# Side-chain replacements in a minibinder against Hcp

The target is the type VI secretion system tube protein Hcp from Methylocystis sp.

Target sequence: MALDIFLKLGDIKGESTDAGHGGEIDVLSWDWGVEQGVAAIAGGGGGTAGKPKLRNLRFAHHIDAASPFLMQACASGKHPKDAVMTVRRPGAQGIDVIAVRLSGVTVASVNAEVNGANGELFETVTLSFSKINFDYTPTTKEGDAGAPLPFAFSV

Starting minibinder sequence: GHVRIFVFKGDDEAFFERIDRRLERVKKRLLERFRAAGDEDAEVELKRIEISGDSSAVRMYALRSDSSEAYLSDEESAELFRELLRN

Co-folded model of the target and the binder:
Amino acid sequence: MALDIFLKLGDIKGESTDAGHGGEIDVLSWDWGVEQGVAAIAGGGGGTAGKPKLRNLRFAHHIDAASPFLMQACASGKHPKDAVMTVRRPGAQGIDVIAVRLSGVTVASVNAEVNGANGELFETVTLSFSKINFDYTPTTKEGDAGAPLPFAFSV
Amino acid sequence: GHVRIFVFKGDDEAFFERIDRRLERVKKRLLERFRAAGDEDAEVELKRIEISGDSSAVRMYALRSDSSEAYLSDEESAELFRELLRN
């Protein structure tokens, strides 16, 4: 069956009917990047070695039940704190192939957009965070979950 | 160096063909930017990463660069993301 993408964003509820991710936000797409930079600090002691710069995570979804609460979180400063972005096989015993866990989450921006070809409304949402864990679970030749491959960064 | 991961859920092959074309244009623009900034040896690689065997509804891409030149700002990255999704 086809893969789906879900976001659990604190207590903000979307409209997912997935057996394992009910009430989460149905996600259309997301991106995230890491850029290595060198921080140069002016002064007599030389520079401090720079940490990798973690870009915010952005996602798109159709406007749904979550939309007013995303806007409220962004405008009011009451942020969801934690988030889990999942790419998963559907079904009650489906496999989460990708799990991205964010800590220290704030909703940094919400922008409404219109898909020009079909007139559907979607939003792009930017999440800032202080920590990200990325897990990829490869699938065996038989289609079962393999061992997860963890990856973690802190900002 | 830079790595940017994109994940898209699509309804049909036409959507993914559009995403493919747009990401290739991004790759070319980055390469042109790096060369204009003097990094003649810069390389930019766009790869589609297989997530799950025979899935056709979700595709993952990695855009990787070995150059320290021409970083995408947060604002540029956000606009790129929106442009990828608009028709």
């Amino acid at each position: 069956m086809a893969l789906d993408i879900f976001l659990k964003l604190g207590d903000i509820k979307g409209e997912s009917t997935d057996a394992g991710h009910g009430g989460e936000i149905d996600v259309l797409s997301w991106d995230w990047g890491v850029e290595q930079g060198v921080a140069a600090i002016a002064g007599g002691g030389g520079g401090t070695a720079g940490k990798p710069k973690l870009r915010n995570l952005r996602f798109a979804h159709h406007i749904d039940a979550a939309s007013p609460f995303l806007m409220q979180a962004c405008a009011s400063g009451k942020h969801p704190k934690d988030a889990v972005m999942t790419v998963r096989r559907p079904g009650a015993q489906g496999i989460d192939v990708i799990a991205v866990r964010l800590s220290g989450v704030t909703v940094a921006s919400v922008n409404a957009e219109v898909n020009g070809a079909n007139g559907e409304l979607f939003e792009t949402v930017t999440l800032s965070f202080s920590k990200i864990n990325f897990d990829y679970t490869p699938t065996t030749k038989e289609g079962d979950a393999g061992a997860p491959l963890p990856f973690a960064f802190s900002v | 160096g830079h790595v940017r991961i994109f994940v898209f859920k699509g309804d049909d092959e036409a959507f993914f063909e559009r995403i493919d074309r747009r990401l290739e244009r991004v790759k070319k623009r980055l390469l042109e930017r790096f060369r204009a900034a003097g990094d003649e040896d810069a390389e930019v690689e766009l790869k589609r990463i297989e997530i799950s065997g025979d899935s056709s509804a979700v595709r993952m891409y990695a855009l990787r660069s070995d150059s320290s030149e021409a970083y995408l700002s947060d604002e540029e990255s956000a606009e790129l993301f929106r442009e990828l999704l608009r028709n």

All structures here are computed, so every effect on binding is a prediction rather than a measurement.

## Round 1: Met60Thr and Phe81Tyr

For Met60Thr with Phe81Tyr, the predicted binding verdict is strongly unfavorable against the starting design, which remains the reference. In the binder's third strand, Met60 rests against target Ile98, which the shorter threonine only grazes. In the second helix, Tyr81 adds hydrogen bonds to target Asp31 and the Arg58 backbone but loses the phenylalanine's contact with Trp30. Binder Arg86 also loses its salt bridge to target Glu113. Reduced nonpolar packing may explain the decline, but neither replacement is isolated.

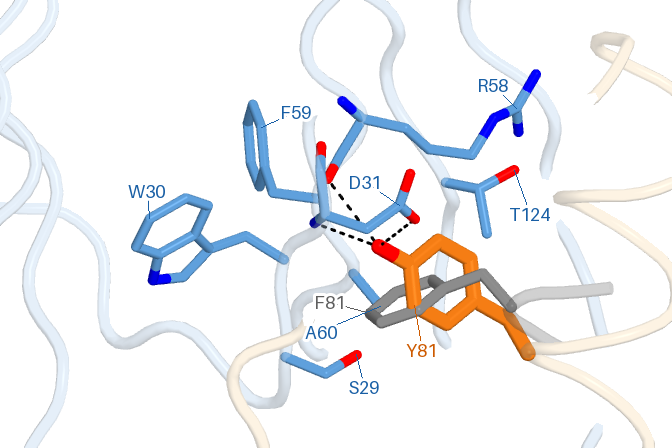
Phe81Tyr near target Trp30, Asp31 and Arg58, with the old binder laid onto the new pose (old side chain gray, new one orange, target residues blue). Only one of the repeated predictions is pictured each time, with dashes for its possible hydrogen bonds; the text follows the consensus of the predictions, so the two can differ.

## Round 2: Ser55Gln and Val58His

The takeaway for Ser55Gln with Val58His is that predicted binding deteriorates. In the reference, loop residue Ser55 touches target Leu3, and third-strand Val58 sits against target Leu3 and Ile5. Neither new residue holds a lasting contact, and binder Lys9 loses its salt bridge to target Asp4. Larger polar side chains appear poorly suited to this nonpolar patch.

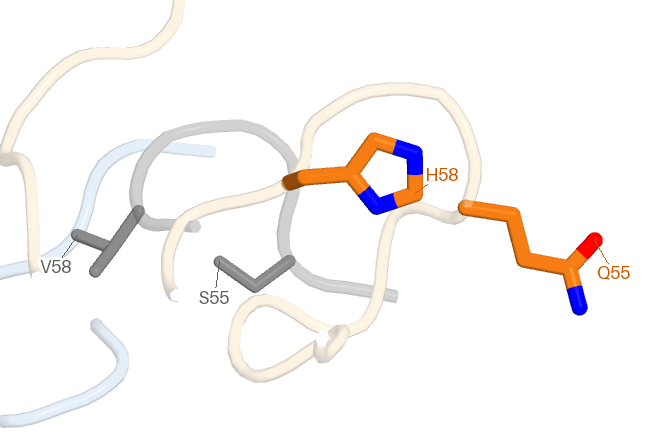
Ser55Gln and Val58His, with the old binder laid onto the new pose and no target residue close enough to draw.

## Round 3: Ser77Leu and Asn87Asp

With Ser77Leu and Asn87Asp, the binder likely ranks below the reference in predicted affinity. In the second helix, Leu77 leans on target Arg58, which serine scarcely reaches, while Asp87 at the binder's C-terminus gives up the asparagine's contact with target Ala117. Binder Arg82 also loses target Thr124. The losses may outweigh the added packing.

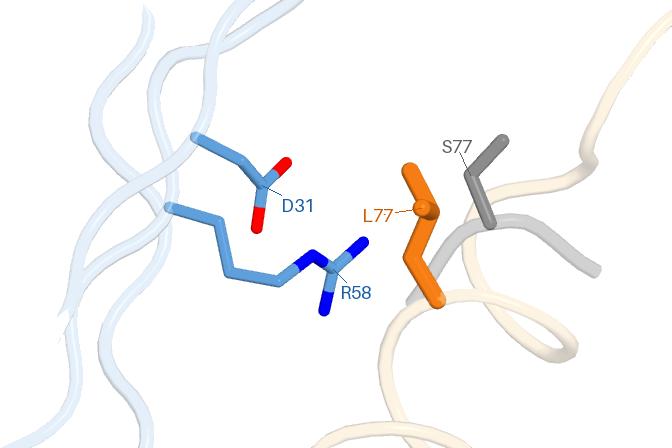
Ser77Leu beside target Asp31 and Arg58.

## Round 4: Ala78Asp

Taken alone, the Ala78Asp variant is predicted to bind about as tightly as the reference and is not retained. This second-helix position trades packing against target Arg58 for a salt bridge to it. The cost of stripping water from the carboxylate may cancel the attraction.

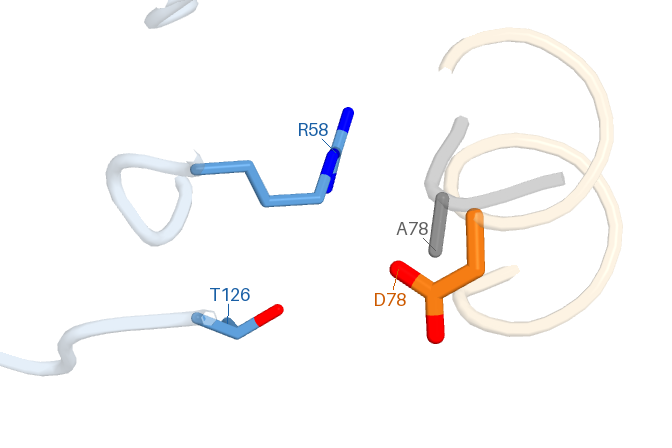
Ala78Asp beside target Arg58 and Thr126.

## Round 5: Ala62Arg and Phe81Tyr

For Ala62Arg with Phe81Tyr, the predicted binding verdict is favorable, and this variant becomes the reference. Third-strand position 62 has no persistent target contact before or after. Binder Tyr81 keeps most of the phenylalanine's packing and adds hydrogen bonds to the target's Ser29 side chain and the backbone of Ser29 and Ala60.

A ring with a polar tip plausibly suits this partly polar surface, although an indirect contribution from binder Arg62 cannot be excluded. Because round 1 shares the tyrosine, Met60Thr becomes the likelier cause of that decline.

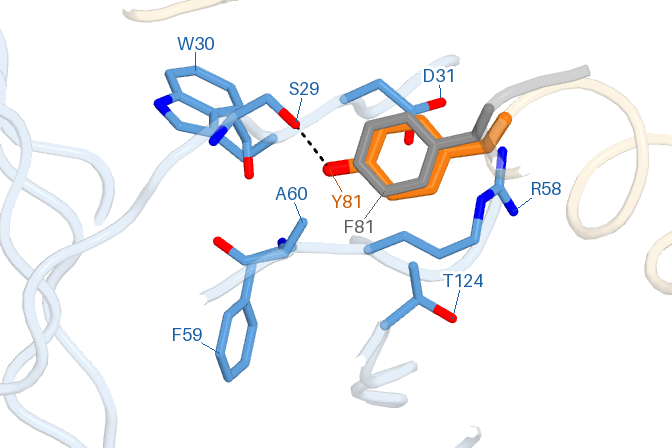
Phe81Tyr among target Ser29, Asp31, Arg58 and Ala60.

## Round 6: Asp74Glu

The takeaway for Asp74Glu is that predicted binding improves, and the replacement joins the reference. In the binder's second helix, Asp74 forms a salt bridge with target Arg55. Glutamate pairs with both Arg55 and Arg58 of the target, lies against Arg55 and Asn56, and hydrogen-bonds to the Asn56 backbone. Binder Ser77 also gains a hydrogen bond to target Arg55. Since the charge is unchanged, the benefit probably comes from the reach of the extra methylene group.

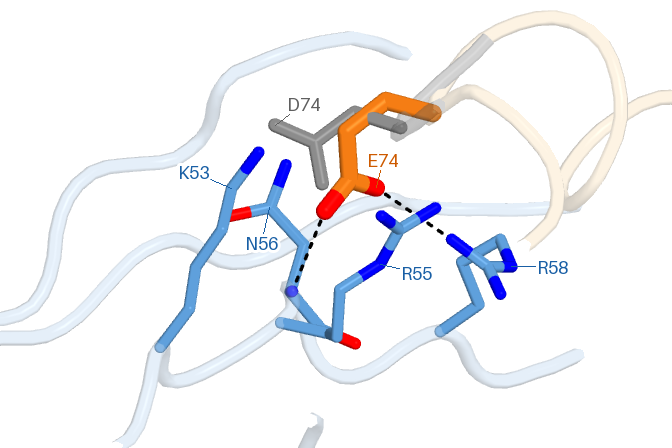
Asp74Glu near target Lys53, Arg55, Asn56 and Arg58.

## Round 7: Glu74Asp and Tyr81Leu

With Glu74Asp and Tyr81Leu, the binder likely ranks far below the reference in modeled affinity. The shorter acid keeps the salt bridge to target Arg55 but loses the one to Arg58. Binder Leu81 touches only target Arg58 and Thr124, lacking the ring's broad coverage and hydrogen bonds. Reversing round 6 presumably accounts for part of the drop, and removing the ring probably adds to it.

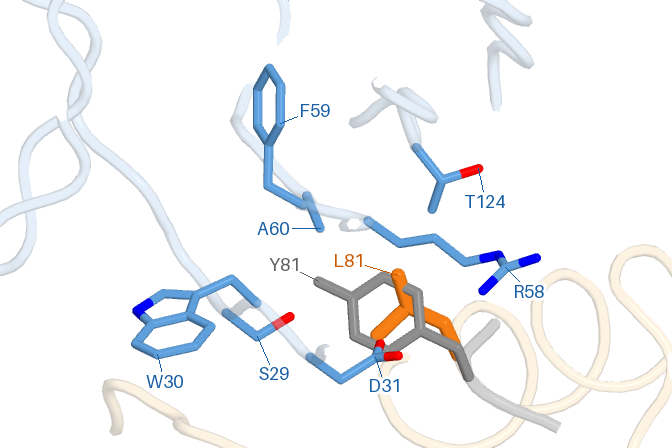
Tyr81Leu among target Ser29, Trp30, Arg58 and Thr124.

## Round 8: Ile5Lys

On its own, Ile5Lys is expected to leave binding much weaker than in the reference. Ile5 lies in the binder's first strand, whose backbone pairs here with target Trp32. The variant cannot be placed reliably on the target, so its contacts are unknown. One possibility is that exchanging a strand-favoring nonpolar residue for a charged one disrupts the pairing.

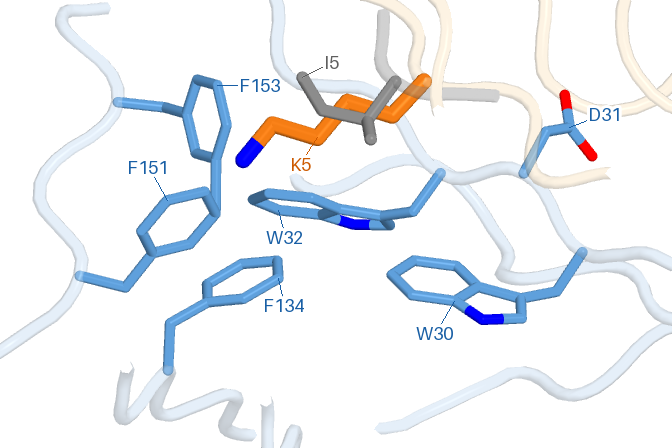
Ile5Lys, with the variant laid onto the earlier design's pose, near target Trp30, Trp32, Phe134, Phe151 and Phe153.

## Round 9: Glu50Ser and Asp54Ser

For Glu50Ser with Asp54Ser, the computed binding verdict is strongly unfavorable. Both lie in a binder loop, where Glu50 brushes target Tyr136 and Asp54 rests on target Met1. Ser50 makes no lasting contact, and Ser54 only skims target Met1 and Leu3. Neighboring binder Ser52 loses its backbone hydrogen bond to target Tyr136, suggesting a shifted loop, but these modest changes do not fully explain so large a drop.

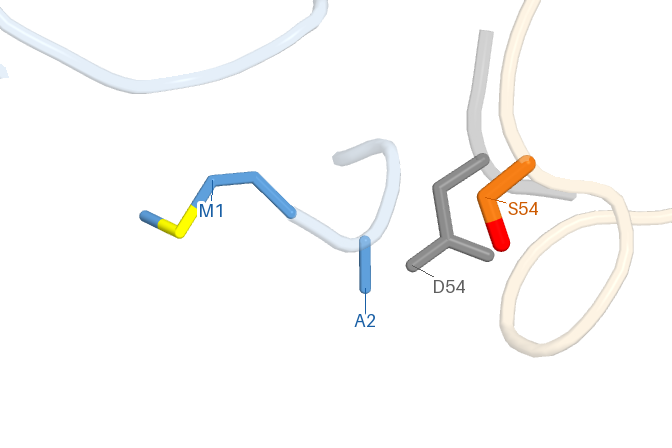
Asp54Ser beside target Met1 and Ala2.

## Round 10: Arg4Lys

The takeaway for Arg4Lys is that predicted binding deteriorates sharply. At this first-strand position, both residues form a salt bridge with target Asp31 and sit near the like charge of target Arg58. Lysine loses contact with target Gly33, and hydrogen bonds disappear from binder Ser52 to target Tyr136 and Thr139, and from binder Ser77 to target Arg55. Conserving charge is evidently insufficient, though the local contacts leave the size of the effect unexplained.

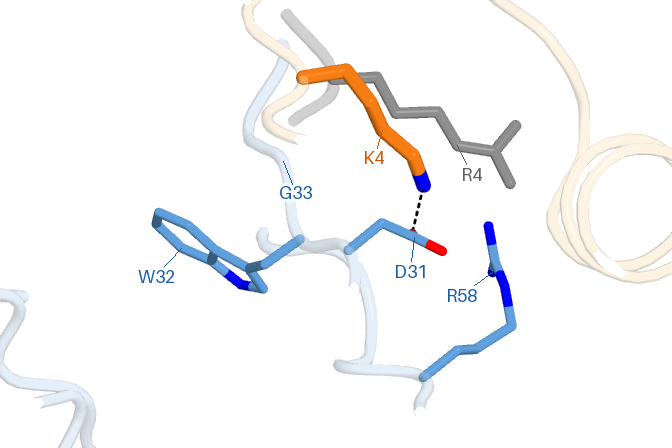
Arg4Lys near target Asp31, Gly33 and Arg58.

## Round 11: Phe8Asn and Ser73Tyr

With Phe8Asn and Ser73Tyr, predicted affinity likely falls far below that of the reference. First-strand Phe8 covers target Ser29, and the backbone of loop residue Ser73 hydrogen-bonds to target Arg55. No dependable bound arrangement emerges for the variant. Either the lost aromatic packing or the added bulk in the loop could be responsible.

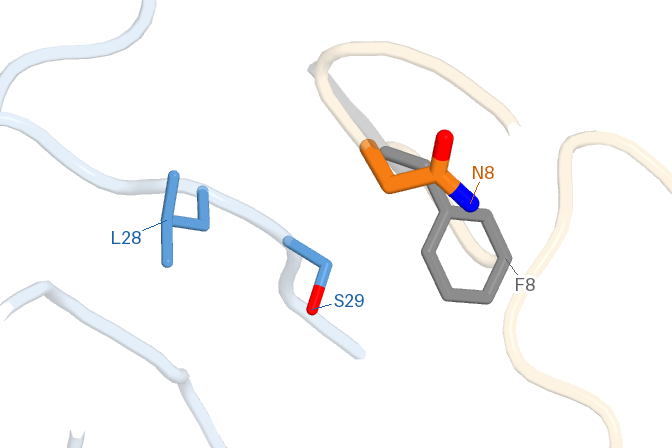
Phe8Asn beside target Leu28 and Ser29.

## Round 12: Glu74Ala

Taken alone, the Glu74Ala variant is predicted to bind far less tightly than the reference. Alanine forfeits the salt bridges to target Arg55 and Arg58 and the contacts with Asn56. Binder Leu72, Ser73 and Ser77 also lose their hydrogen bonds to target Arg55, suggesting that glutamate holds this arginine in place for its neighbors.

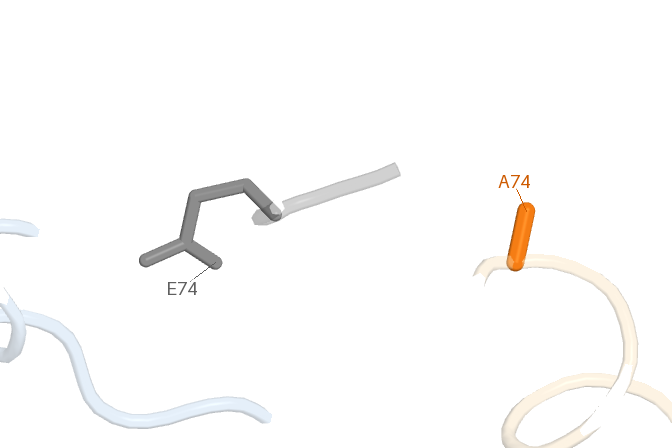
Glu74Ala, with the old binder laid onto the new pose and no target residue near enough to draw.

## Round 13: Val7Leu and Lys9Glu

For Val7Leu with Lys9Glu, the modeled binding verdict is strongly unfavorable. In the reference's first strand, Val7 pairs with the backbone of target Trp30 and nestles against that residue, while Lys9 pairs with target Leu28 and forms a salt bridge with target Asp4. The variant's placement is uncertain. Glutamate may repel that aspartate, and leucine may fit the strand less well.

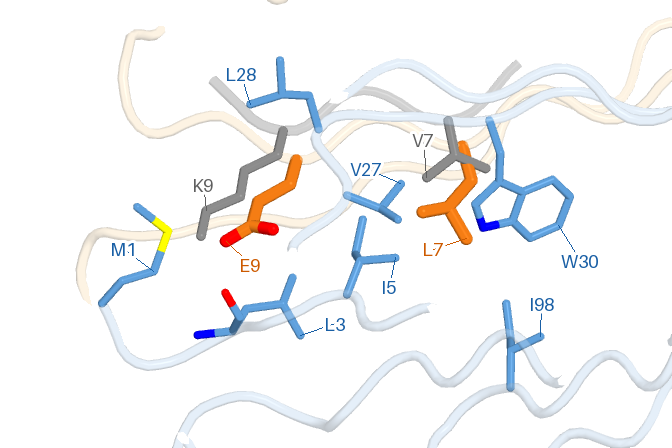
Val7Leu and Lys9Glu near target Leu3, Ile5, Leu28 and Trp30.

## Round 14: Phe8Lys and Lys9Arg

The takeaway for Phe8Lys with Lys9Arg is that expected binding deteriorates greatly, with no trustworthy model of the complex. Binder position 9 stays positive, as suits target Asp4, but position 8 loses the ring that covers target Ser29. Together with round 11, this points to a role for binder Phe8, although neither round isolates it.

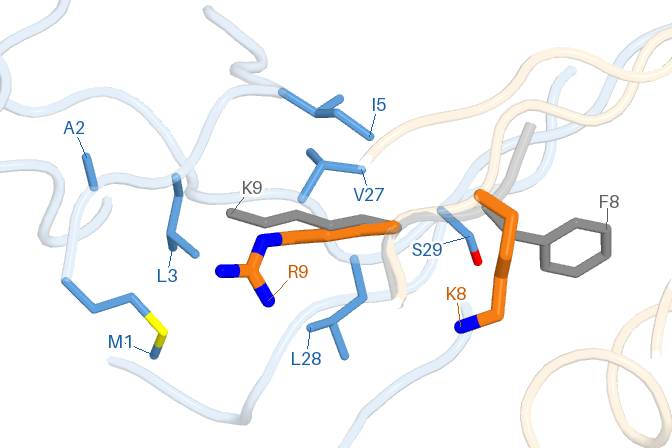
Phe8Lys and Lys9Arg near target Val27, Leu28 and Ser29.

## Round 15: Arg4His and Tyr81His

With Arg4His and Tyr81His, the binder likely ranks above the reference in predicted affinity, and both replacements are kept. Binder His4 exchanges the salt bridge to target Asp31 for a hydrogen bond and packing. Being mostly neutral, it may avoid the repulsion that arginine and lysine face from target Arg58.

Binder His81 hydrogen-bonds to target Ser29 and Asp31 and keeps a ring against Trp30, Arg58 and Phe59, while giving up Ala60 and Thr124. Binder Arg82 loses its salt bridge to target Glu113 and gains contact with Asn111. Either histidine, or both, could supply the improvement.

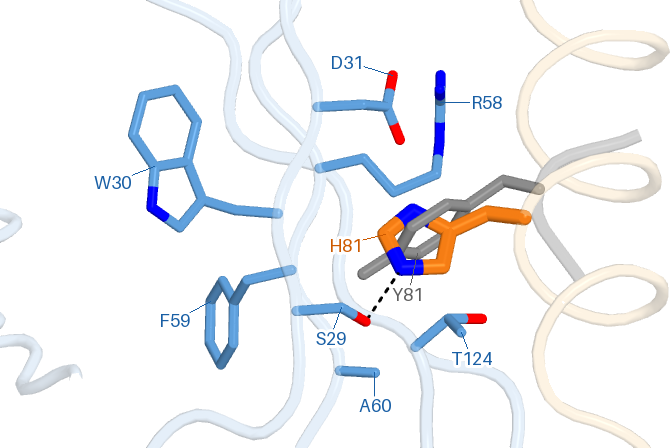
Tyr81His among target Ser29, Trp30, Asp31, Arg58 and Phe59.

## The resulting design

The best design overall carries Arg4His, Ala62Arg, Asp74Glu and Phe81His, and is predicted to bind far better than the starting design.

Final sequence: GHVHIFVFKGDDEAFFERIDRRLERVKKRLLERFRAAGDEDAEVELKRIEISGDSSAVRMYRLRSDSSEAYLSEEESAELHRELLRN

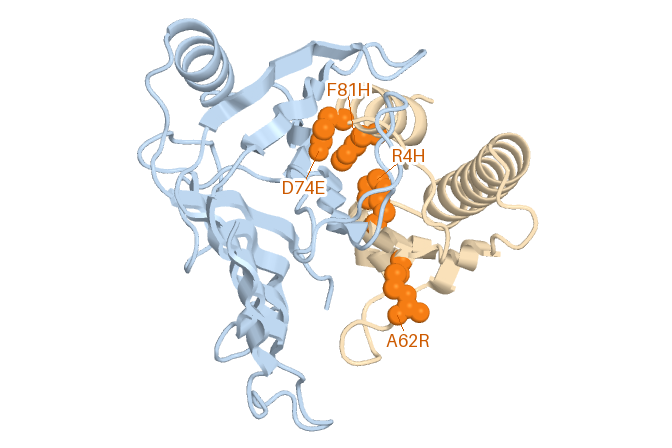
The final complex, with the target pale blue, the binder pale orange and side chains that differ from the start as orange spheres.

## What the predictions favor

The predictions favor a first binder strand whose backbone pairs, through positions 1, 3, 5, 7 and 9, with the target from Gln36 to Leu28. They support keeping nonpolar Ile5 and, on the evidence of paired replacements, Val7, aromatic Phe8 and positive Lys9. Position 4 accommodates histidine facing target Asp31, whereas lysine at binder position 4 or 5 is strongly disfavored.

On the binder's second helix, the clearest preference is glutamate at 74, long enough to engage the target's Arg55, Asn56 and Arg58. Aspartate there is less favorable, and alanine much less. Binder position 81 appears to prefer a hydrogen-bonding ring, histidine or tyrosine, over leucine, while an added acid at 78 brings no predicted gain.

Paired replacements also favor keeping binder Val58 and Met60 nonpolar near target Leu3, Ile5 and Ile98, and avoiding the joint removal of the binder's loop acids Glu50 and Asp54.